Reshaping a nanobody against a Mycoplasmoides gallisepticum protein

The surface this nanobody covered was a stretch of β-strands rich in aromatic and aliphatic side chains, bordered by loops from both ends of the chain. It belonged to the putative maltose phosphorylase domain protein of Mycoplasmoides gallisepticum. Every structure and binding effect here was computed, not measured.

Target sequence: MNPILPKHWKELTYRFQYKNSQFKVVIKQDHFLIKTINNSHTQELIISDQKHLIDNELKRFEIKYD

Starting nanobody: EVQLQASGGGLVQAGGSLRLSCAASRSLSYFVFMGWYRQAPGKQRELVASINRSGVRIYPDSVKGRFAISRDNAENTVYLQMNSLKPEDTAVYYCNTLDFDGRQFWGQGTQVTVSS

The two are predicted to dock like this:
């Protein structure tokens, strides 16, 4: 099975909870974006071993294939 | 249909370690995200760790440096190594996957209890 995304696939959304904050992740083929939603609090997440403050503005993270 | 089997929970003293396993009924290459969540009594289920198909890992700050998510594609299994456990880590832990169609699948929970 080829693990590469189908060529017609564009994006998915995914949501999760942490403490008092809800997050929305927009997953694309070569990057993902993440923000808090529903006026929830800014939180610190560790992404690729680095600290990031995630607030209500989309923050971009690159997806690199090994 | 995807089945996820979570295991590895138990009772452990503070400072101890546990390794959770989540065996999937199909290849992990079918998922865009795999992760672990936990839910303590009276609280909402919250993210503990996730790993995407390219290996990018997301952790909340509460588990930084203590928990590590990994996967074994040959065994179709996702792991959560939990070190330096604290009483506040006590919860039911669930594994979860997201496929290319946006469907989420959840395993049955495994109880982790950390005594002081």
């Amino acid at each position: 099975m080829n693990p590469i995304l189908p060529k017609h696939w564009k994006e998915l959304t995914y949501r999760f909870q942490y403490k008092n904050s809800q997050f929305k992740v927009v997953i694309k083929q070569d990057h993902f974006l993440i923000k808090t939603i529903n006026n929830s609090h800014t939180q610190e997440l560790i992404i690729s071993d680095q600290k990031h403050l995630i607030d209500n503005e989309l923050k971009r993270f690159e997806i690199k294939y090994d | 249909e995807v089945q996820l089997q979570a295991s590895g929970g138990g009772l452990v003293q503070a400072g101890g370690s546990l390794r959770l396993s989540c065996a999937a009924s199909r290849s992990l290459s079918y998922f865009v995200f795999m992760g672990w969540y936990r839910q303590a009594p009276g609280k909402q289920r919250e993210l503990v760790a996730s790993i995407n198909r390219s290996g990018v890992r997301i952790y909340p700050d509460s588990v930084k440096g203590r928990f590590a998510i990994s996967r074994d594609n040959a065994e179709n299994t996702v792991y959560l190594q939990m070190n330096s456990l604290k009483p506040e880590d006590t919860a039911v832990y669930y594994c979860n996957t997201l496929d290319f169609d946006g469907r989420q699948f959840w395993g049955q929970g495994t109880q982790v209890t950390v005594s002081s």

Numbering ran sequentially along each chain, without an antibody scheme. Initially, the binder's CDR2 paired its backbone with target Ile46 and Ser48, its framework covered target Phe16 to Lys19, and CDR1 and CDR3 reached the target's Tyr14, Ile27 and N-terminal loop. Each candidate was made from the best design so far, and only improvements were carried forward.

For p.Ser29Phe/p.Tyr30Ser/p.Val56Ile/p.Phe100Tyr, predicted binding grew greatly, and all four substitutions were kept. In CDR2, the longer Ile56 held valine's contact with target Phe32 and also reached Ile63. In CDR3, Tyr100 lay against target Trp9, whereas phenylalanine had made a backbone hydrogen bond there and touched Leu5 and Pro6. In CDR1, position 29 left target Pro3, and position 30 had no lasting partner before or after. Better hydrophobic coverage may have helped, but no single substitution could take the credit.

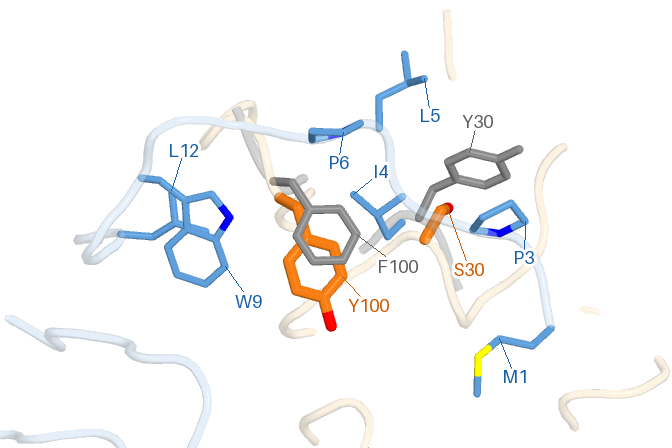
The p.Phe100Tyr/p.Tyr30Ser sites near target Pro3, Leu5, Pro6 and Trp9, with old side chains gray, new ones orange and target residues blue. In every panel, a dashed line is a polar contact in that particular model; the text goes by what most predictions agree on, which may be fewer bonds.

With p.Arg53Tyr, modelled affinity diminished versus the best design so far. Arg53 in CDR2 had no persistent partner at this stage. Tyrosine met target Leu5, Ile63 and Tyr65, hydrogen bonding to Tyr65 and the Gln29 backbone. These added contacts left the loss unexplained.

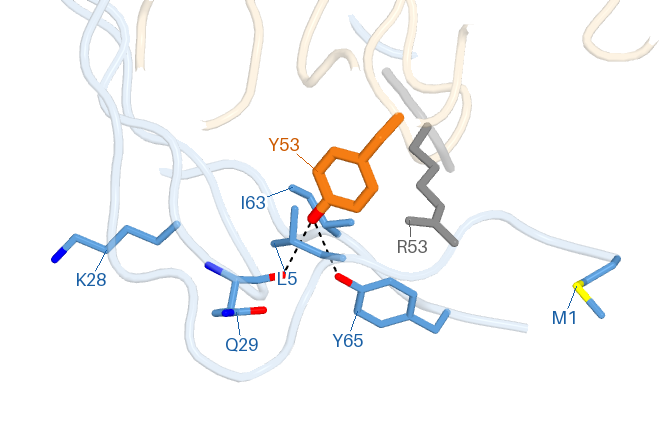
The p.Arg53Tyr site with target Leu5, Gln29, Ile63 and Tyr65.

The call for p.Ser54Thr/p.Ile58Tyr/p.Asp101Thr was that predicted binding went sharply down. The candidate could not be placed reliably on the target. Binder Ser54 and Asp101 had been marginal, but Ile58 in CDR2 had rested on target Phe32 and Ile47, where a bulky tyrosine may not have fitted.

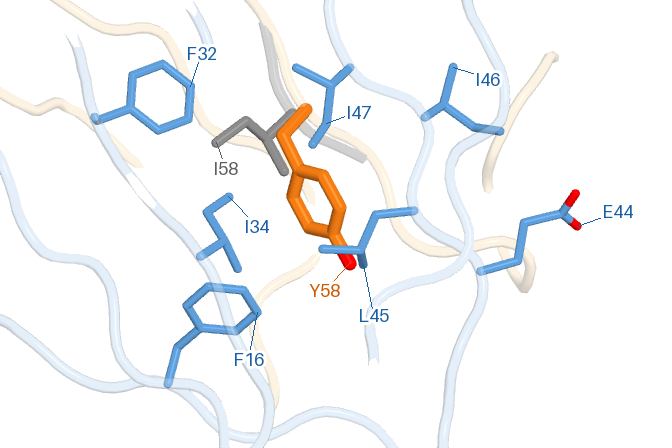
The p.Ile58Tyr site, laid onto the earlier pose, with target Phe32 and Ile47.

Candidate p.Ser54Ala came out level in predicted affinity and was not kept. Serine in CDR2 had only grazed target Ile63 and Lys64, while alanine settled against target Tyr65. The hydroxyl seemed dispensable, and the small nonpolar contact brought no evident benefit.

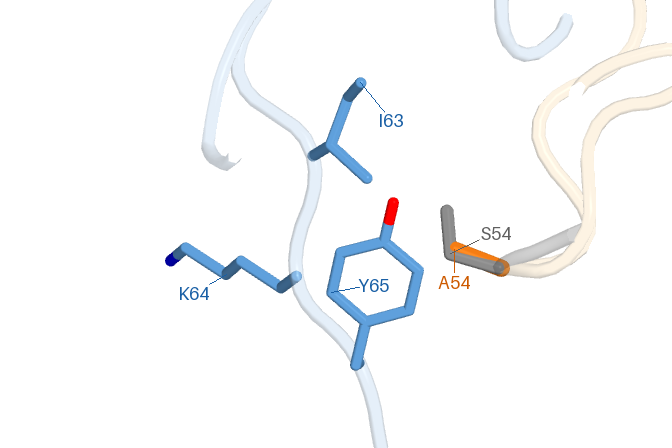
The p.Ser54Ala site with target Ile63, Lys64 and Tyr65.

For p.Phe33Tyr/p.Tyr59Leu/p.Tyr100Arg/p.Asp101Gly, computed binding strength shrank greatly. Tyr33 in CDR1 kept target Tyr14 but lost Ile27. Leu59 in CDR2 preserved the backbone bond to target Ile46 without the packing that the ring had supplied. Arg100 gave up target Trp9, and position 101 stayed peripheral. Removing two aromatic contacts together was a plausible cause.

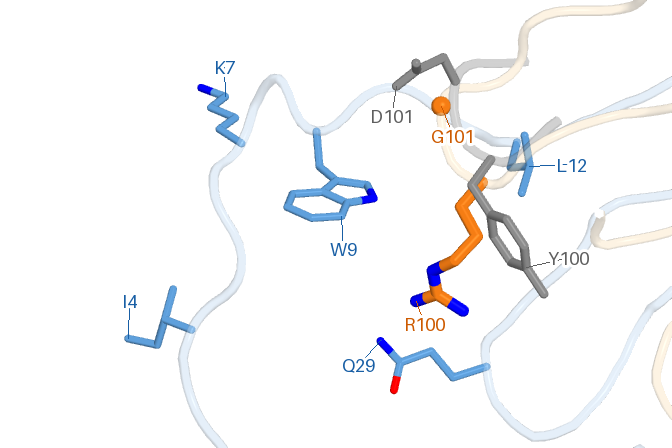
The p.Tyr100Arg/p.Asp101Gly sites with target Trp9 and Leu12.

With p.Ser30Lys/p.Tyr59Ser/p.Leu98Ser/p.Tyr100Met, expected affinity fell far below the best design so far. Position 30 still found no partner. The small serines at 59 and, in CDR3, 98 surrendered packing against target Ile46 and Tyr14 respectively, and Met100 touched target Gln29 instead of Trp9. Binder Asp61 also lost hydrogen bonds to target Tyr18 and Glu44, so the damage was probably distributed.

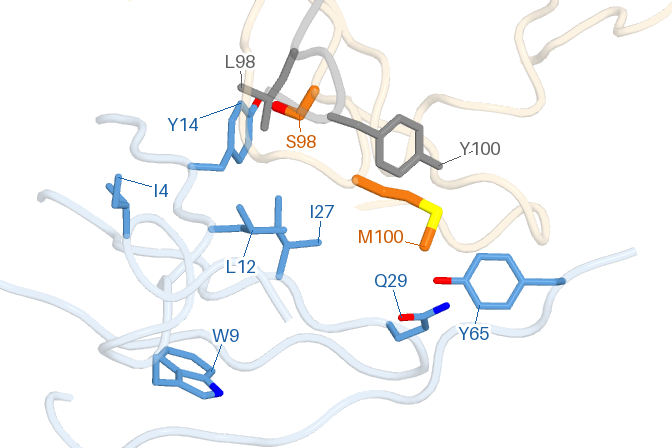
The p.Tyr100Met/p.Leu98Ser sites with target Trp9, Tyr14 and Gln29.

The call for p.Asp101Trp was flat predicted binding, so it was set aside. Aspartate in CDR3 had merely brushed target Leu12, whereas tryptophan lay against target His8 and hydrogen bonded to it. A contact at the rim, where water competes, may have been worth little.

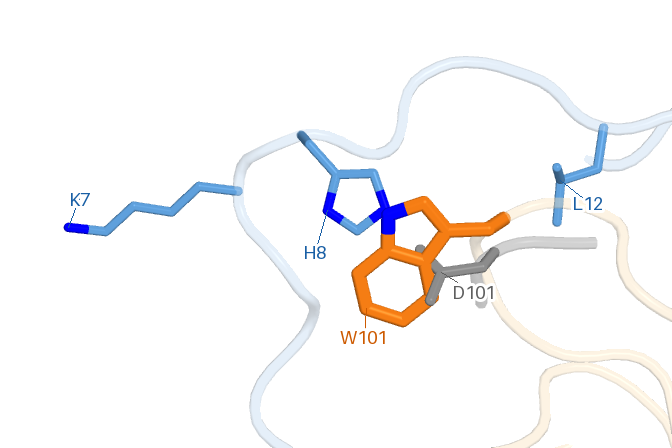
The p.Asp101Trp site with target Lys7, His8 and Leu12.

Candidate p.Val32Met/p.Arg53Leu/p.Arg57Asn gave a large loss of predicted affinity. Met32 in CDR1 added target Trp9 to valine's partners, Leu12 and Ile27. Leu53 found target Pro3 where arginine had been unengaged, and Asn57 in CDR2 retained the backbone bond to target Ser48. Nothing in those contacts accounted for the drop.

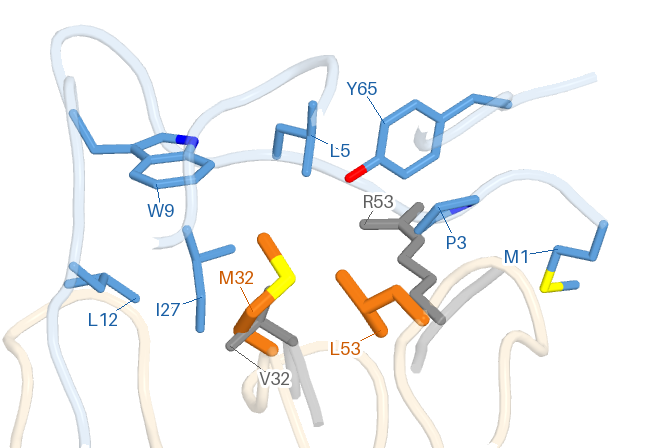
The p.Val32Met/p.Arg53Leu sites with target Pro3, Trp9, Leu12 and Ile27.

For p.Leu98Arg, modelled binding weakened drastically. No credible complex emerged. Leucine had sat against the ring of target Tyr14, and this lone substitution suggested that a long, charged side chain was costly to accommodate on that largely nonpolar patch.

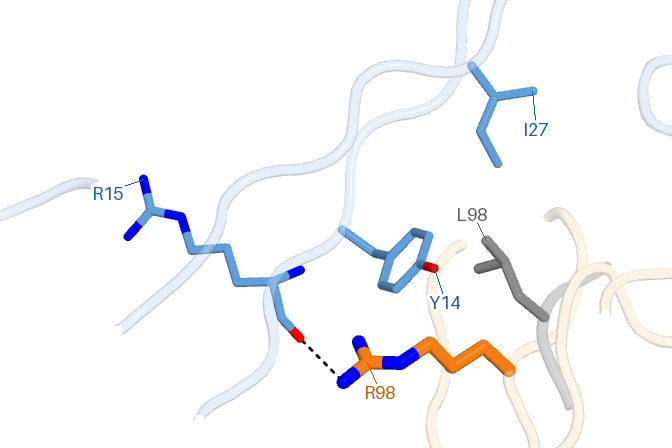
The p.Leu98Arg site with target Tyr14, Arg15 and Ile27.

With p.Phe33Asn/p.Arg57Glu/p.Tyr100Asn, predicted affinity was greatly diminished. Asn33 still touched target Tyr14, but both it and binder Val32 lost target Ile27. Asn100 abandoned target Trp9, while Glu57 kept the backbone bond to target Ser48 despite the charge reversal. Replacing two rings with small amides probably left hydrophobic surface poorly covered, though the charge could also have mattered.

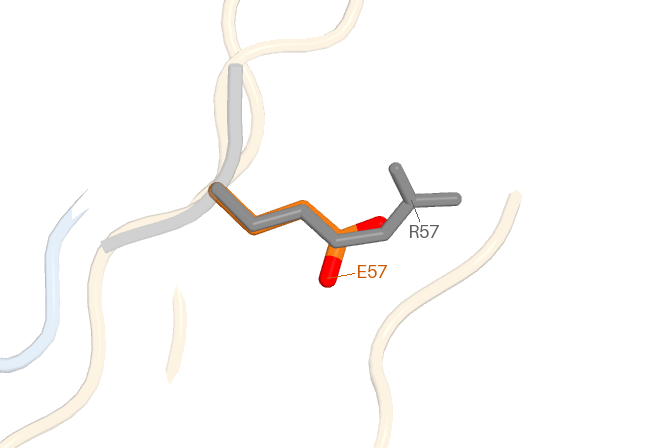
The p.Arg57Glu site, with no target residue near enough to draw.

The call for p.Asn52Phe/p.Arg57Asn/p.Tyr59Trp was that computed binding went far down. In CDR2, Phe52 reached target Ile27 and Phe32, where asparagine had only skimmed Ile63. Asn57 added a hydrogen bond to the target's Ser48 backbone, and Trp59 preserved tyrosine's contacts with target Ile46. The contacts offered no explanation, although this was another losing candidate that lacked binder Arg57.

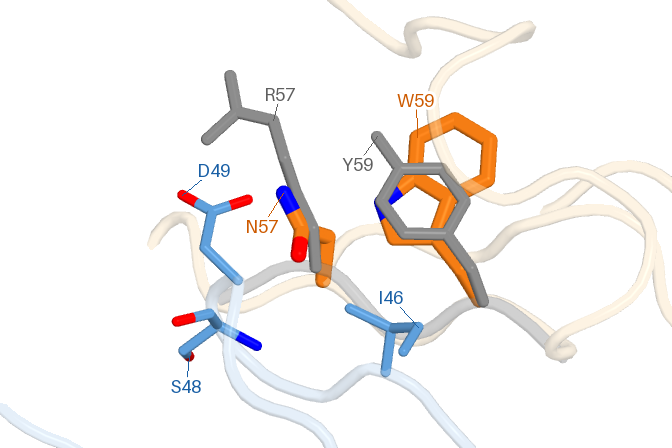
The p.Arg57Asn/p.Tyr59Trp sites with target Ile46, Ser48 and Asp49.

Candidate p.Phe33Val brought a gain in predicted affinity and became the best design so far. Valine stayed on target Tyr14 and let go of Ile27. Elsewhere, binder Tyr100 picked up target Leu5, and binder Ser62 lost a hydrogen bond to target Tyr18. A compact, still nonpolar side chain may have let the neighbouring loops seat more comfortably.

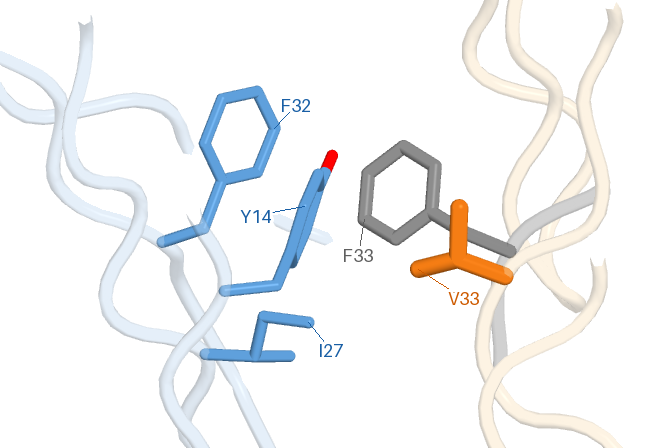
The p.Phe33Val site with target Tyr14, Ile27 and Phe32.

For p.Ser50Lys/p.Ser54Val/p.Tyr59Asn/p.Asp99Glu, expected binding strength shrank severely. There was no trustworthy placement to inspect. Previously, binder Ser54 and Tyr59 had leaned on target Tyr65 and Ile46, while Ser50 in CDR2 and Asp99 in CDR3 had just reached target Tyr14 and Leu12. Losing the ring at 59 or crowding a charge into 50 could each have contributed.

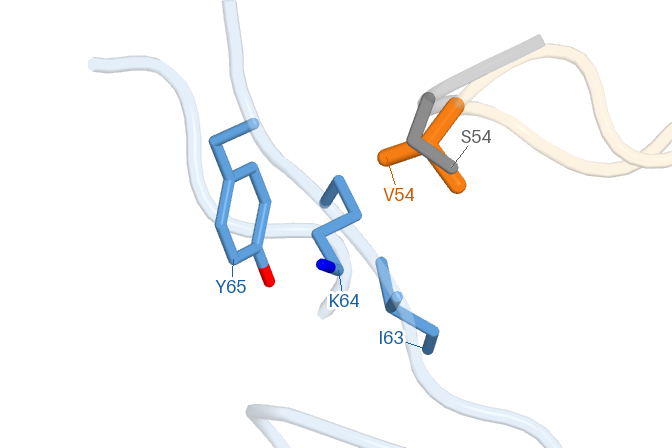
The p.Ser54Val site with target Ile63, Lys64 and Tyr65.

With p.Phe29Leu/p.Ser50Arg/p.Tyr59Gly/p.Gly102Asp, modelled affinity dropped far beneath the best design so far. Again the complex was too uncertain to read. Binder Phe29 and Gly102 had hardly met target Met1 and Leu12. Like the preceding candidate, this one put a long cation near target Tyr14 and removed binder Tyr59, here for a glycine that may have loosened the paired strand.

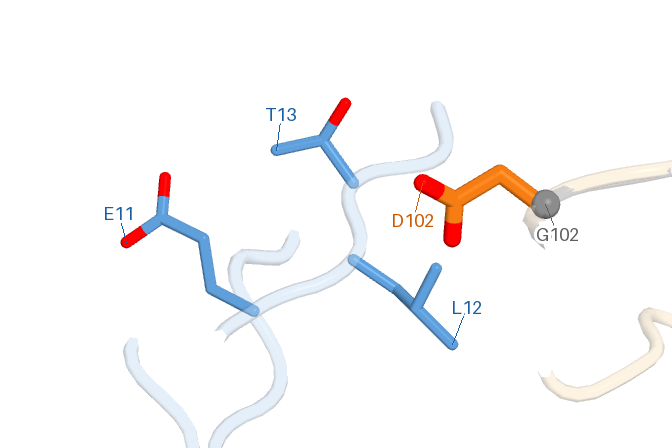
The p.Gly102Asp site, laid onto the earlier pose, with target Glu11, Leu12 and Thr13.

The call for p.Ile56Tyr/p.Tyr59Trp/p.Asp99Met was that predicted binding went down. Tyr56 kept target Phe32 and Ile63 and added Ser48 and Glu62, hydrogen bonding to the latter's backbone. Trp59 held target Ile46, Met99 remained marginal, and CDR1 gained contacts with the target's N-terminal loop. However, framework Asp61 and Lys64 of the binder lost their hold on target Glu44 and Lys51, so the larger rings may have improved one edge at another's expense.

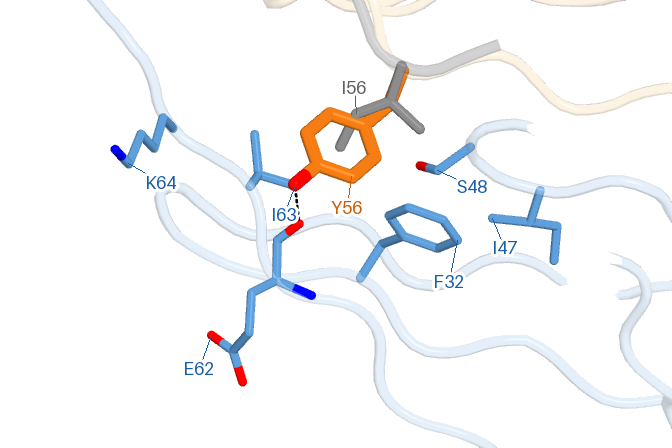
The p.Ile56Tyr site with target Phe32, Ser48, Glu62 and Ile63.

Candidate p.Tyr59Ala showed a loss of predicted affinity. The backbone bond to target Ile46 survived, but the side-chain packing vanished, and binder Asp61 shifted from target Glu44 to Ile46. The ring therefore seemed to contribute something beyond strand pairing, probably by covering the isoleucine.

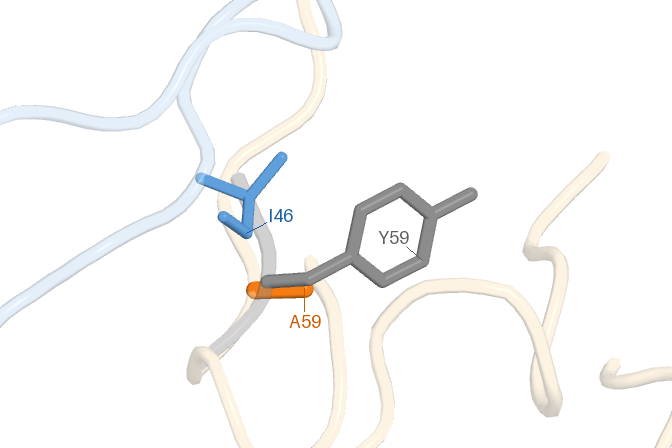
The p.Tyr59Ala site with target Ile46.

For p.Ile58Ala, computed binding strength fell steeply. The nanobody no longer had a dependable position on the target. A methyl group presumably could not fill the space against target Phe32 and Ile47. Together with the earlier tyrosine-bearing candidate, this suggested a site with a narrow tolerance for size.

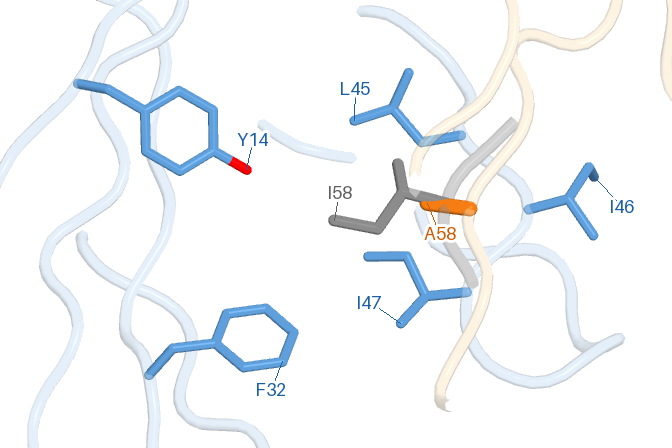
The p.Ile58Ala site, laid onto the earlier pose, with target Phe32 and Ile47.

With p.Phe29Ser/p.Val33Phe/p.Leu98Ile, predicted affinity diminished greatly. Position 29 stayed peripheral, Phe33 regained target Ile27, and Ile98 still met target Tyr14, but binder Val32 and Tyr100 lost target Leu12 and Trp9 respectively. Undoing the favorable valine likely explained part of the loss, and isoleucine's branching near the backbone may have added to it.

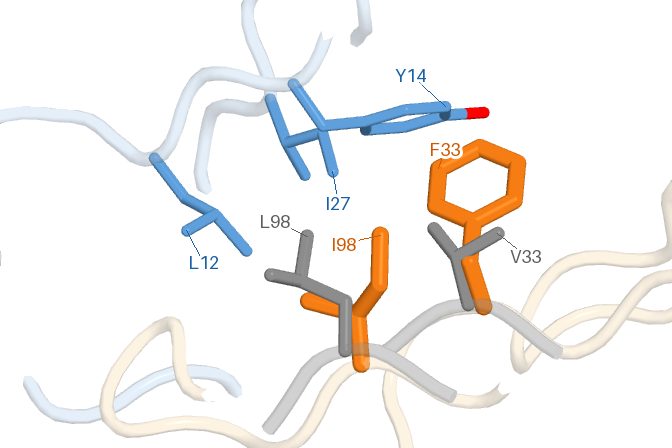
The p.Val33Phe/p.Leu98Ile sites with target Leu12, Tyr14 and Ile27.

The call for p.Asn52Phe/p.Arg53Tyr/p.Ser54Ala was that predicted binding went up, and all three were kept. Phe52 bridged target Ile27, Phe32 and Ile63, a hydrophobic cluster that asparagine had scarcely reached. Tyr53 traded arginine's hydrogen bond to the target's Ile4 backbone for packing against Leu5, and Ala54 stayed on target Tyr65. Earlier, Tyr53 alone had hurt, Ala54 alone had been neutral, and Phe52 had belonged to a losing candidate. The benefit may thus have depended on their combination, or on the room left by binder Val33.

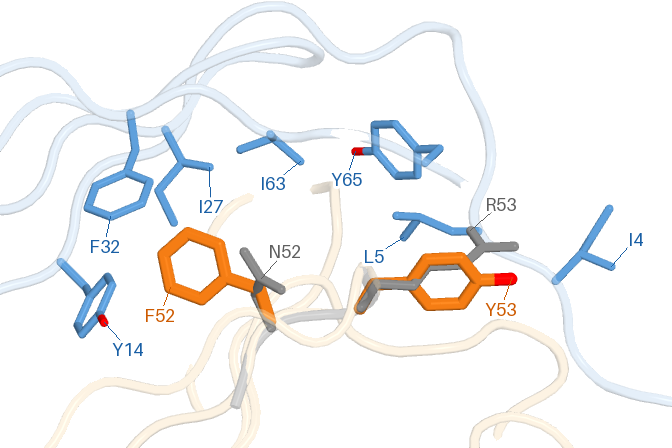
The p.Arg53Tyr/p.Asn52Phe sites with target Leu5, Ile27, Phe32 and Ile63.

That candidate was the best overall, with a confidently modelled interface and predicted binding far above the start. It carried p.Ser29Phe/p.Tyr30Ser/p.Phe33Val/p.Asn52Phe/p.Arg53Tyr/p.Ser54Ala/p.Val56Ile/p.Phe100Tyr.

Final nanobody: EVQLQASGGGLVQAGGSLRLSCAASRSLFSFVVMGWYRQAPGKQRELVASIFYAGIRIYPDSVKGRFAISRDNAENTVYLQMNSLKPEDTAVYYCNTLDYDGRQFWGQGTQVTVSS

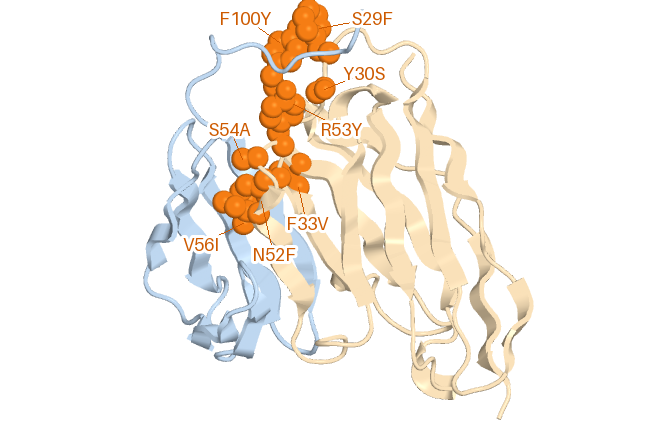
The whole final complex, with the target pale blue, the binder pale orange and side chains that differ from the start as orange spheres.

The predictions favored a binder that paired its CDR2 backbone with target Ile46 and Ser48 and covered the adjacent hydrophobic surface with well-sized side chains. Single substitutions gave the firmest evidence: binder Ile58 against target Phe32 and Ile47, binder Tyr59 over target Ile46, and binder Leu98 and a compact Val33 on target Tyr14. Combined substitutions supported, less directly, binder Phe52 and Ile56 around target Phe32 and Ile63, and an aromatic residue at 100 beside target Trp9. The unchanged framework supplied packing and polar bonds along target Phe16 to Lys19.

The predictions disfavored a charge at binder position 98 and truncation at 58 or 59. Long cations at 50 and replacements of Arg57 appeared only in losing combinations, so they remained suspects. Extra contacts at the rim were no guarantee of improvement, and the models tended instead to reward a close nonpolar fit in the middle of the interface.